Stepwise Substitution of a Nanobody Against a Bacterial Phasin Family Protein

The target was a phasin family protein from Bacteria, possibly represented here by a single domain, and the binder was a nanobody, a single antibody domain whose residues are numbered sequentially along the chain shown.

Target sequence: MDTLEQIGHLVMAALAKARELKMFVLDSESRQKVEELMKTAKDSSQKIDALTEATATNGKLDKAMVDSALDRILAAMKGVNEELDRLLAKARG

Starting nanobody sequence: QVQLVETGGGLVQAGGSLRLSCAASGNISGIKSMGWYRQAPGKQRELVAAITNRGITLYADSVQGRFTISRDNAKNAVYLQMNSLTPEDTAVYFCNANKKVFAIDDGTSGYWGQGTQVTVSS

Folding the sequences together gives this model.
């Protein structure tokens, strides 16, 4: 629950940062990196949907496996946000 | 097919409050989150607040502490209490229902209401 809520906040933050980056003229490397980061965010969201469905089915996943999967998703989303922050800092000059 | 009907928009003075309501009907069994987006003239639609089936609430930084999203599962309804309104909150507010827990898109996925105008005067 707490990890899932943190992931949600990071998803919202990533969307906001990507939206801001669209207001700049980015070089091709930066544009490609934004696309890759947002794909990672989308894949993370899809993994959350899959985990939610699996935990709703009795006996499919235990709590430790779900917590481990959520921790990996959280780490991925933290990485996405850190890189988006770096790209924003670069774009702002 | 999901139908969403927003109510509660209108004109309000700065510093005032407004409560939006959104009622969902139709085949809602696959909906995992509901929320509110807003769109001001000449701007892109932006997420304002969302609530998941498990009760996780999310807010844009610009509304954190001023807006509260809540849900009534018996009525299949979601509400947005908006306090301390400023003219920058003026927009059409759209209810959204989504099959994703956390949608990562440009505010284009899911089911949408027709929108309700909120106008905050100085």
């Amino acid at each position: 629950m707490d990890t899932l809520e943190q992931i949600g906040h990071l998803v919202m933050a990533a969307l906001a940062k990507a939206r801001e980056l669209k207001m700049f003229v980015l070089d091709s490397e930066s544009r490609q990196k934004v696309e890759e980061l947002m794909k990672t965010a989308k894949d993370s969201s899809q993994k959350i949907d899959a985990l939610t469905e699996a935990t709703a089915t009795n006996g499919k996943l235990d709590k430790a496996m779900v917590d481990s999967a959520l921790d990996r998703i959280l780490a991925a989303m933290k990485g996405v946000n850190e890189e988006l922050d770096r790209l924003l800092a670069k774009a702002r000059g | 097919q999901v139908q969403l009907v927003e109510t509660g928009g209108g004109l309000v003075q700065a510093g005032g409050s407004l409560r939006l309501s959104c009622a969902a009907s139709g085949n809602i069994s696959g909906i995992k989150s509901m929320g509110w987006y807003r769109q001001a003239p000449g701007k892109q639609r932006e997420l304002v607040a969302a609530i998941t089936n498990r009760g996780i609430t999310l807010y844009a930084d610009s509304v954190q502490g001023r807006f509260t999203i809540s849900r009534d599962n018996a009525k299949n309804a979601v509400y947005l209490q908006m306090n301390s309104l400023t003219p920058e909150d003026t927009a059409v507010y759209f209810c959204n229902a989504n099959k994703k827990v956390f949608a990562i898109d440009d505010g284009t996925s899911g089911y949408w209401g027709q929108g309700t105008q909120v106008t905050v005067s100085s």

All structures were computed models, and whether a substitution helped or hurt binding was likewise a computational prediction that no measurement has confirmed.

The first step combined three substitutions in the nanobody: L58->E in CDR2, and F102->H and I104->M in CDR3. In the starting design, which served as the first reference, L58 lay against the target's G8, H9 and M12. F102 reached L4, I7, G8, V11 and I48, and its backbone hydrogen-bonded to S45. I104 sat against V11, L15, A41 and K42. The triple variant scored far below the reference, which was kept. The model did not place it with confidence, so its new contacts cannot be described. Putting a charged and a polar side chain where nonpolar ones had been probably contributed, but the three effects cannot be separated.

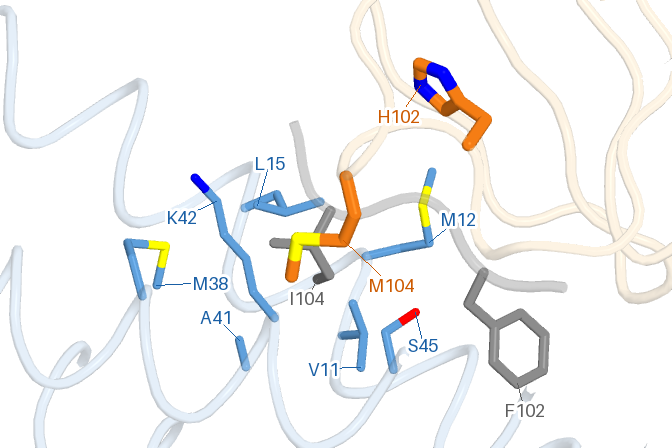
Close-up of F102->H and I104->M, with the old side chains in gray, the new ones in orange and the target's V11, M12, L15, M38, A41, K42 and S45 in blue. Here and below, any dashes link polar atoms that lie close in one sampled model; the discussion ignores those that don't recur across predictions.

The next step, made from the same reference, joined L58->I and Y59->H in CDR2 with F102->V in CDR3. L58 and F102 had the contacts already described, while Y59 only grazed the target's M12. The combination was a far poorer predicted binder, and the reference stood. Again the variant had no reliable placement from which to read contacts. Valine is nonpolar like phenylalanine but much smaller and not aromatic, so lost bulk at position 102 may have mattered. The step could not show how much each substitution contributed.

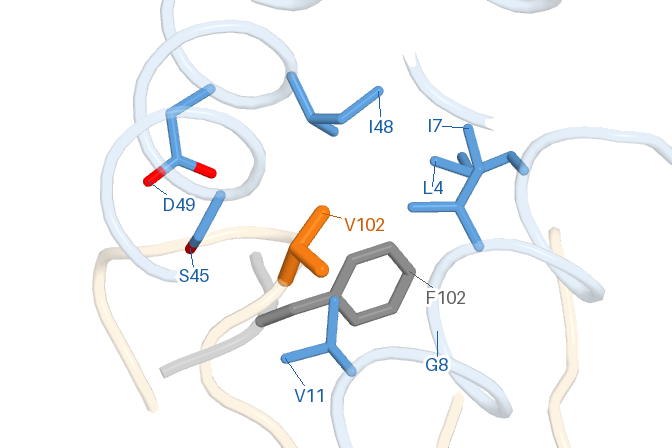
Close-up of F102->V, with the target's L4, I7, G8, V11, S45, I48 and D49.

A single substitution followed, F102->R, at the CDR3 residue whose ring was surrounded by the target's L4, I7, G8, V11 and I48. Predicted affinity decreased greatly, and the reference was retained. No trustworthy arrangement of R102 emerged from the model. Because nothing else had changed, the loss could be assigned to this position. Arginine is long and positively charged, and the likely problem was a charge set among mostly nonpolar target side chains.

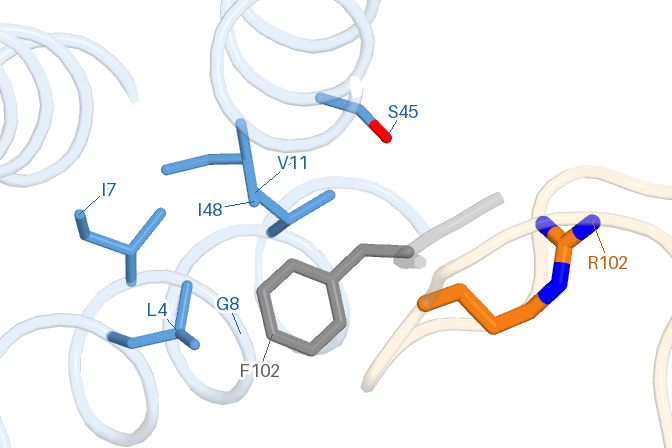
Close-up of F102->R, with the target's L4, I7, G8, V11, S45 and I48.

Attention then moved to CDR2 with I56->N. In the reference, I56 rested against the target's L4 and E5. The variant was predicted to bind worse and was not carried forward. N56 kept its contact with E5 but lost the one with L4. Nearby, the backbone of the nanobody's T57 gained a hydrogen bond to E5, while the backbone hydrogen bond from Q44 to R19 disappeared and F102 lost contact with I7 and V11. A polar side chain was probably a weaker partner for the nonpolar L4 than isoleucine had been.

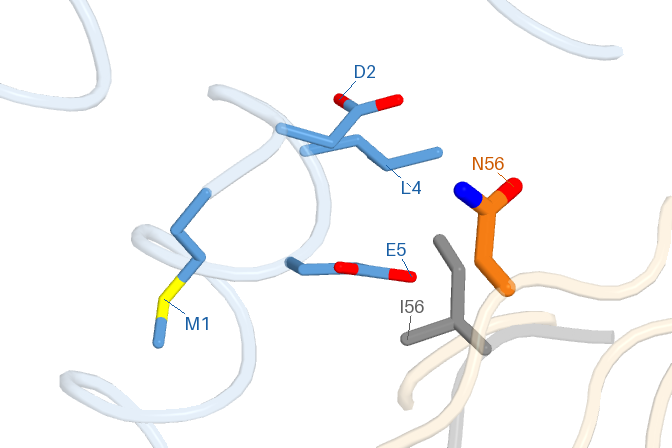
Close-up of I56->N, with the target's M1, D2, L4 and E5.

Another CDR2 position was changed in the next step, R54->N, with isoleucine still at position 56. R54 had made only slight contact with the target's T55. The substitution came out ahead in the prediction, and the design carrying N54 became the reference. N54 made an equally slight contact, now with L4. Asparagine is shorter than arginine and uncharged, but so small a change in contacts did not explain the gain.

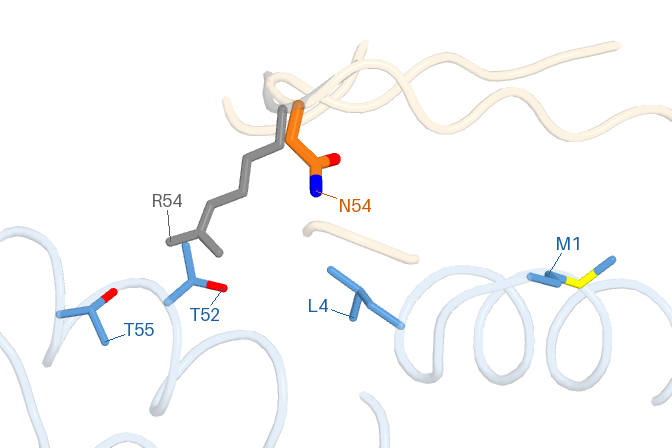
Close-up of R54->N, with the target's M1, L4, T52 and T55.

L58->M was then tried alone on this new reference. The CDR2 leucine still lay against the target's G8, H9 and M12. The methionine variant scored below the reference and was set aside. M58 held on to G8 and M12 but no longer met H9, and elsewhere the nanobody's K100 lost its contact with D49. Both side chains are nonpolar, so polarity is an unlikely cause; a less suitable shape at this spot is a more plausible one.

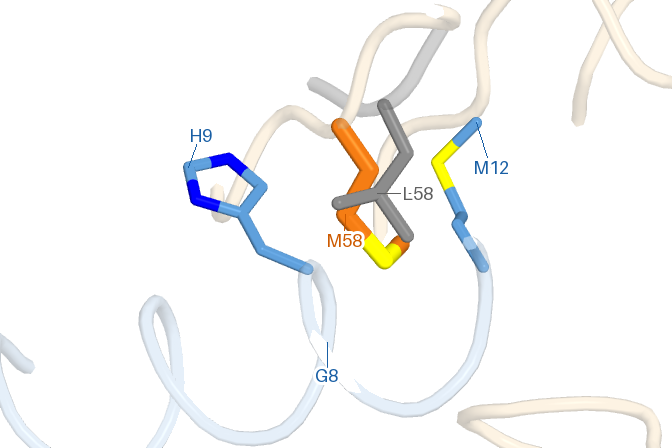
Close-up of L58->M, with the target's G8, H9 and M12.

The following step made the CDR3 substitution V101->I. In the reference, V101 touched the target's I48, and its backbone formed a hydrogen bond to D49. Predicted affinity decreased, so valine was kept. I101 retained the backbone hydrogen bond but exchanged the contact with I48 for one with T52. Isoleucine is larger than valine and equally nonpolar, which suggests that the extra size was poorly accommodated here.

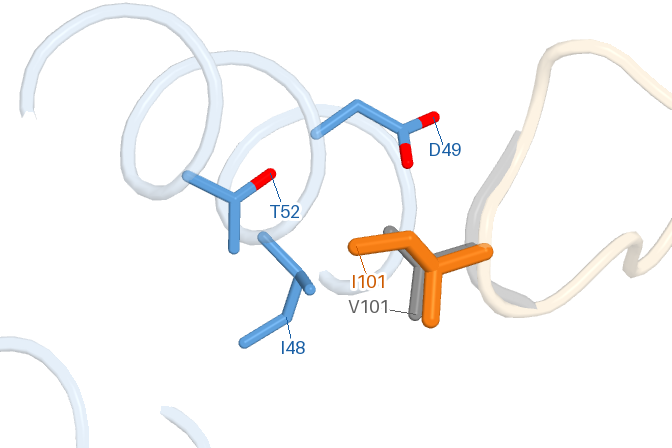
Close-up of V101->I, with the target's I48, D49 and T52.

Further along CDR3, I104->V shortened a side chain that lay against the target's V11, L15, M38, A41 and K42. This variant was a better predicted binder than the reference and replaced it. V104 kept only the contacts with A41 and K42. The prediction therefore improved while the listed contacts became fewer, and those contacts do not explain why. The result showed only that the smaller nonpolar residue was preferred at this position.

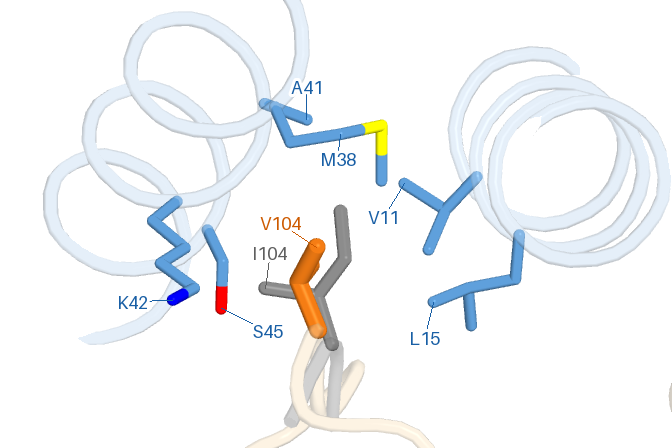
Close-up of I104->V, with the target's V11, L15, M38, A41, K42 and S45.

The same shortening was next applied in CDR2, as I56->V on the reference that now held V104. I56 was in contact with the target's L4 and E5. Here the variant came out behind in the prediction, and I56 remained. V56 still reached both L4 and E5, but the backbone hydrogen bond from the nanobody's Q44 to R19 was lost. The smaller side chain may have filled the space beside L4 less well.

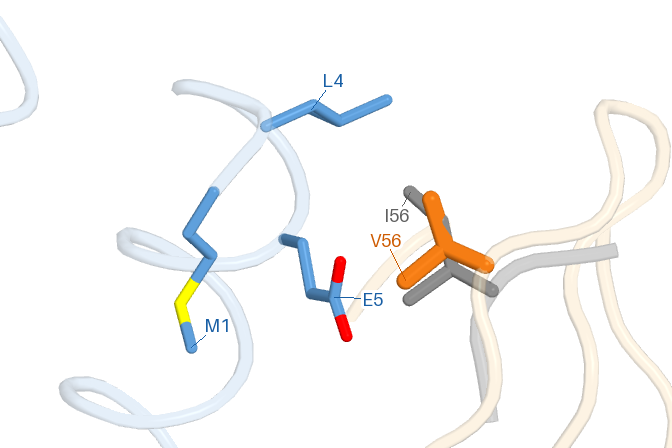
Close-up of I56->V, with the target's M1, L4 and E5.

N53->S, also in CDR2, altered a residue that had no lasting contact with the target. The predicted affinity was essentially unchanged, and the reference kept N53. S53 had no lasting contact either. Exchanging one small polar residue for another away from the target would be expected to matter little.

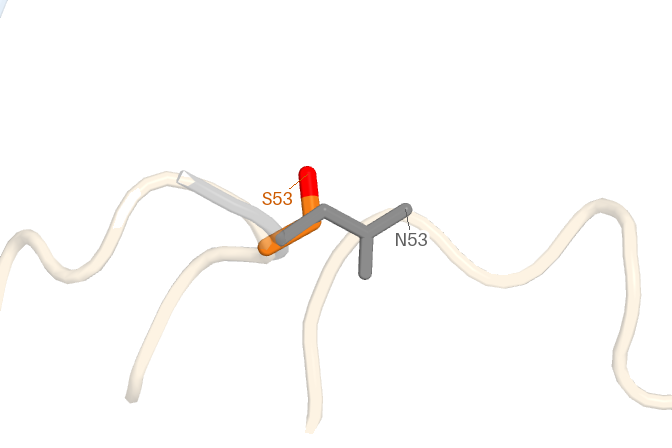
Close-up of N53->S, where no target residue is near enough to be drawn.

N53->S and I56->V were then brought together with a CDR3 substitution, D106->H. N53 was free of the target and I56 lay against L4 and E5. D106, modelled in a salt bridge with the target's K22 in the starting design, only brushed L15 and R19 in the current reference. The triple variant was predicted to bind better, and all three substitutions were carried forward.

H106 now lay firmly against L15 and R19, and V56 kept L4 and E5. S53 grazed T52, and N54 gained contact with L4. Q44 lost its backbone hydrogen bond to R19 but formed another hydrogen bond to that residue and rested against it. Since N53->S alone had been neutral and I56->V alone unfavorable, D106->H may have supplied the gain, perhaps by removing a negative charge and adding an aromatic ring. It was never tested alone, however, and a joint effect remains possible.

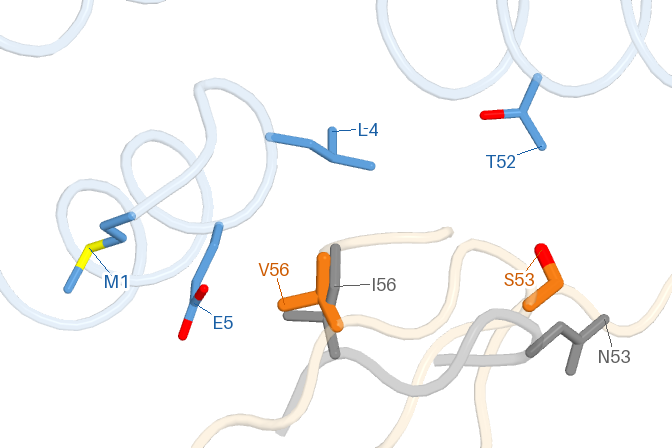
Close-up of I56->V and N53->S, with the target's M1, L4, E5 and T52.

On this updated reference, K100->H changed a CDR3 lysine that just touched the target's D49. The substitution was predicted to bind worse, and K100 was retained. H100 had closer contact with D49 and a hydrogen bond to it, while the nanobody's K32 lost its contact with T52. The visible gain at D49 thus did not translate into a better prediction. One possible reason is that lysine carries a full positive charge beside the acidic D49, whereas histidine is usually mostly neutral.

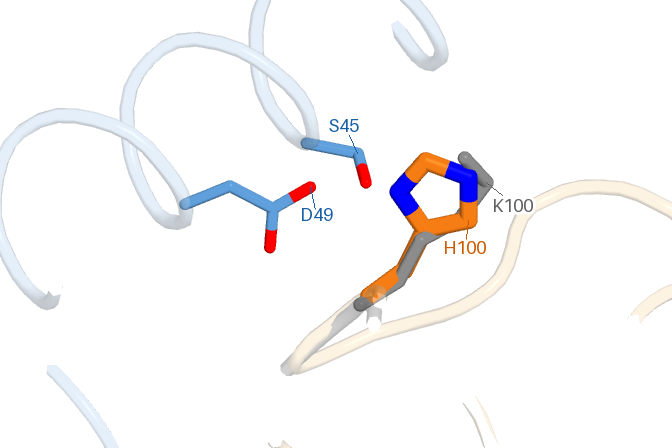
Close-up of K100->H, with the target's S45 and D49.

Y59->F removed a hydroxyl group from a CDR2 residue that made only marginal contact with the target's M12. It scored neither clearly above nor clearly below the reference, which kept Y59. F59 made the same marginal contact. The hydroxyl group therefore appeared to contribute little to predicted binding.

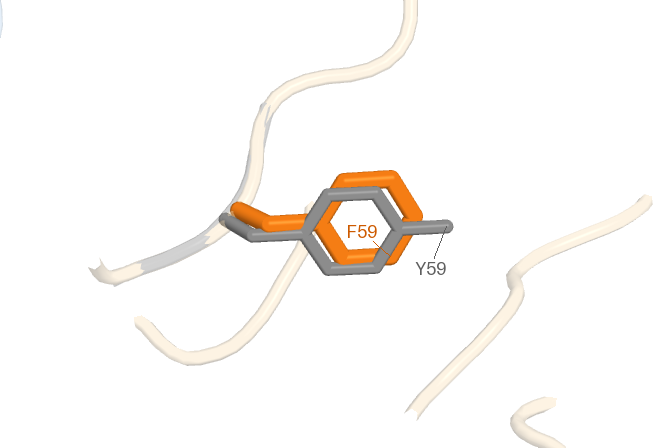
Close-up of Y59->F, where no target residue is near enough to be drawn.

The opposite exchange was made in CDR3, where F102->Y added a hydroxyl group. F102 still touched the target's L4, I7, G8, V11 and I48, with its backbone hydrogen-bonded to S45. The variant scored far below the reference and was rejected. Its placement was too uncertain for contacts to be assigned. Tyrosine retains the aromatic ring, so the added polar group, or the room it needs, was the likely difficulty in these largely nonpolar surroundings.

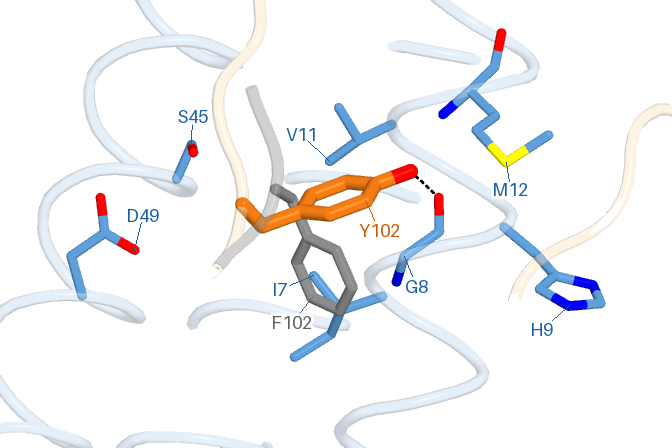
Close-up of F102->Y, with the target's I7, G8, H9, V11, M12, S45 and D49.

V56->P returned to the CDR2 position facing the target's L4 and E5. Predicted affinity decreased, and V56 stayed in the reference. P56 preserved both contacts, but its neighbor N54 lost its contact with L4 and its hydrogen bond to T52. Proline's ring restricts the backbone, which may have disturbed this neighboring residue.

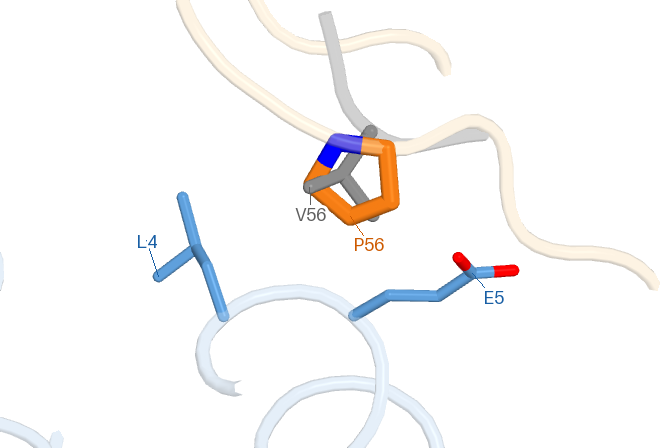
Close-up of V56->P, with the target's L4 and E5.

A further step combined three CDR3 substitutions, F102->Y, D105->Y and H106->T. F102 had its usual nonpolar surroundings, D105 slightly touched the target's L15, and H106 lay against L15 and R19. The combination was a far poorer predicted binder, and the reference was unchanged. No dependable contacts could be read from the model. F102->Y had already caused a large loss alone, which may account for much of this one; the other two effects remain unknown.

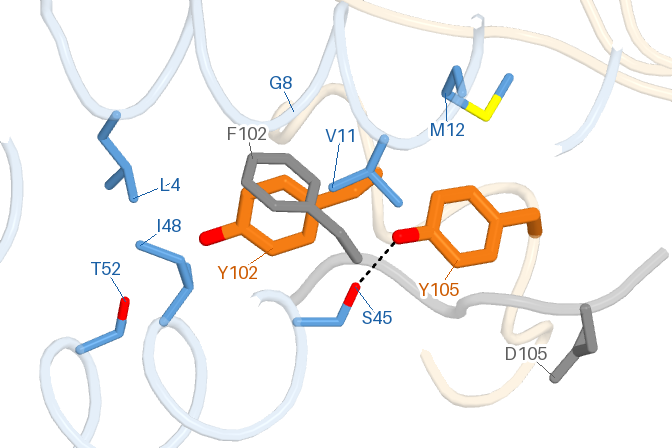
Close-up of F102->Y and D105->Y, with the target's L4, G8, V11, M12, S45, I48 and T52.

The overall best design was therefore the reference established by the joint change of N53->S, I56->V and D106->H, which also carried R54->N and I104->V. It was predicted to bind far better than the starting nanobody.

Best nanobody sequence: QVQLVETGGGLVQAGGSLRLSCAASGNISGIKSMGWYRQAPGKQRELVAAITSNGVTLYADSVQGRFTISRDNAKNAVYLQMNSLTPEDTAVYFCNANKKVFAVDHGTSGYWGQGTQVTVSS

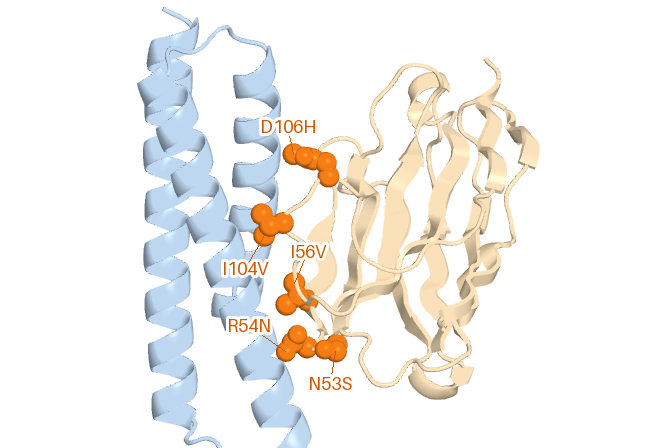
The whole final complex, with the target in pale blue, the nanobody in pale orange and the side chains that differ from the start as orange spheres.

For this target, the predictions favor a nonpolar core built around phenylalanine at nanobody position 102, set among L4, I7, G8, V11 and I48. Arginine and tyrosine each caused a large predicted loss there alone, and histidine and valine appeared only in combinations that failed. Beside this core, leucine is favored at position 58 against G8, H9 and M12, and valine at 101 near I48 and T52. Valine is also favored over isoleucine at 104, against A41 and K42, although the contacts do not say why.

Position 56 calls for a compact nonpolar residue facing L4 and E5; asparagine and proline were unfavorable. Isoleucine was preferred to valine when tested alone, yet valine belongs to the best design, and restoring isoleucine there was not tried.

Around the core, the predictions favor lysine at 100 near D49, and the final model keeps a salt bridge from K32 to E53. Asparagine is preferred to arginine at 54, where it meets L4 and T52 in the final model. Histidine at 106, against L15 and R19, is promising but was supported only as part of a joint change. Positions 53 and 59 tolerated the single changes tried. Above all, the predictions advise against placing charge or added polarity at position 102, and against assuming that more contacts mean stronger binding.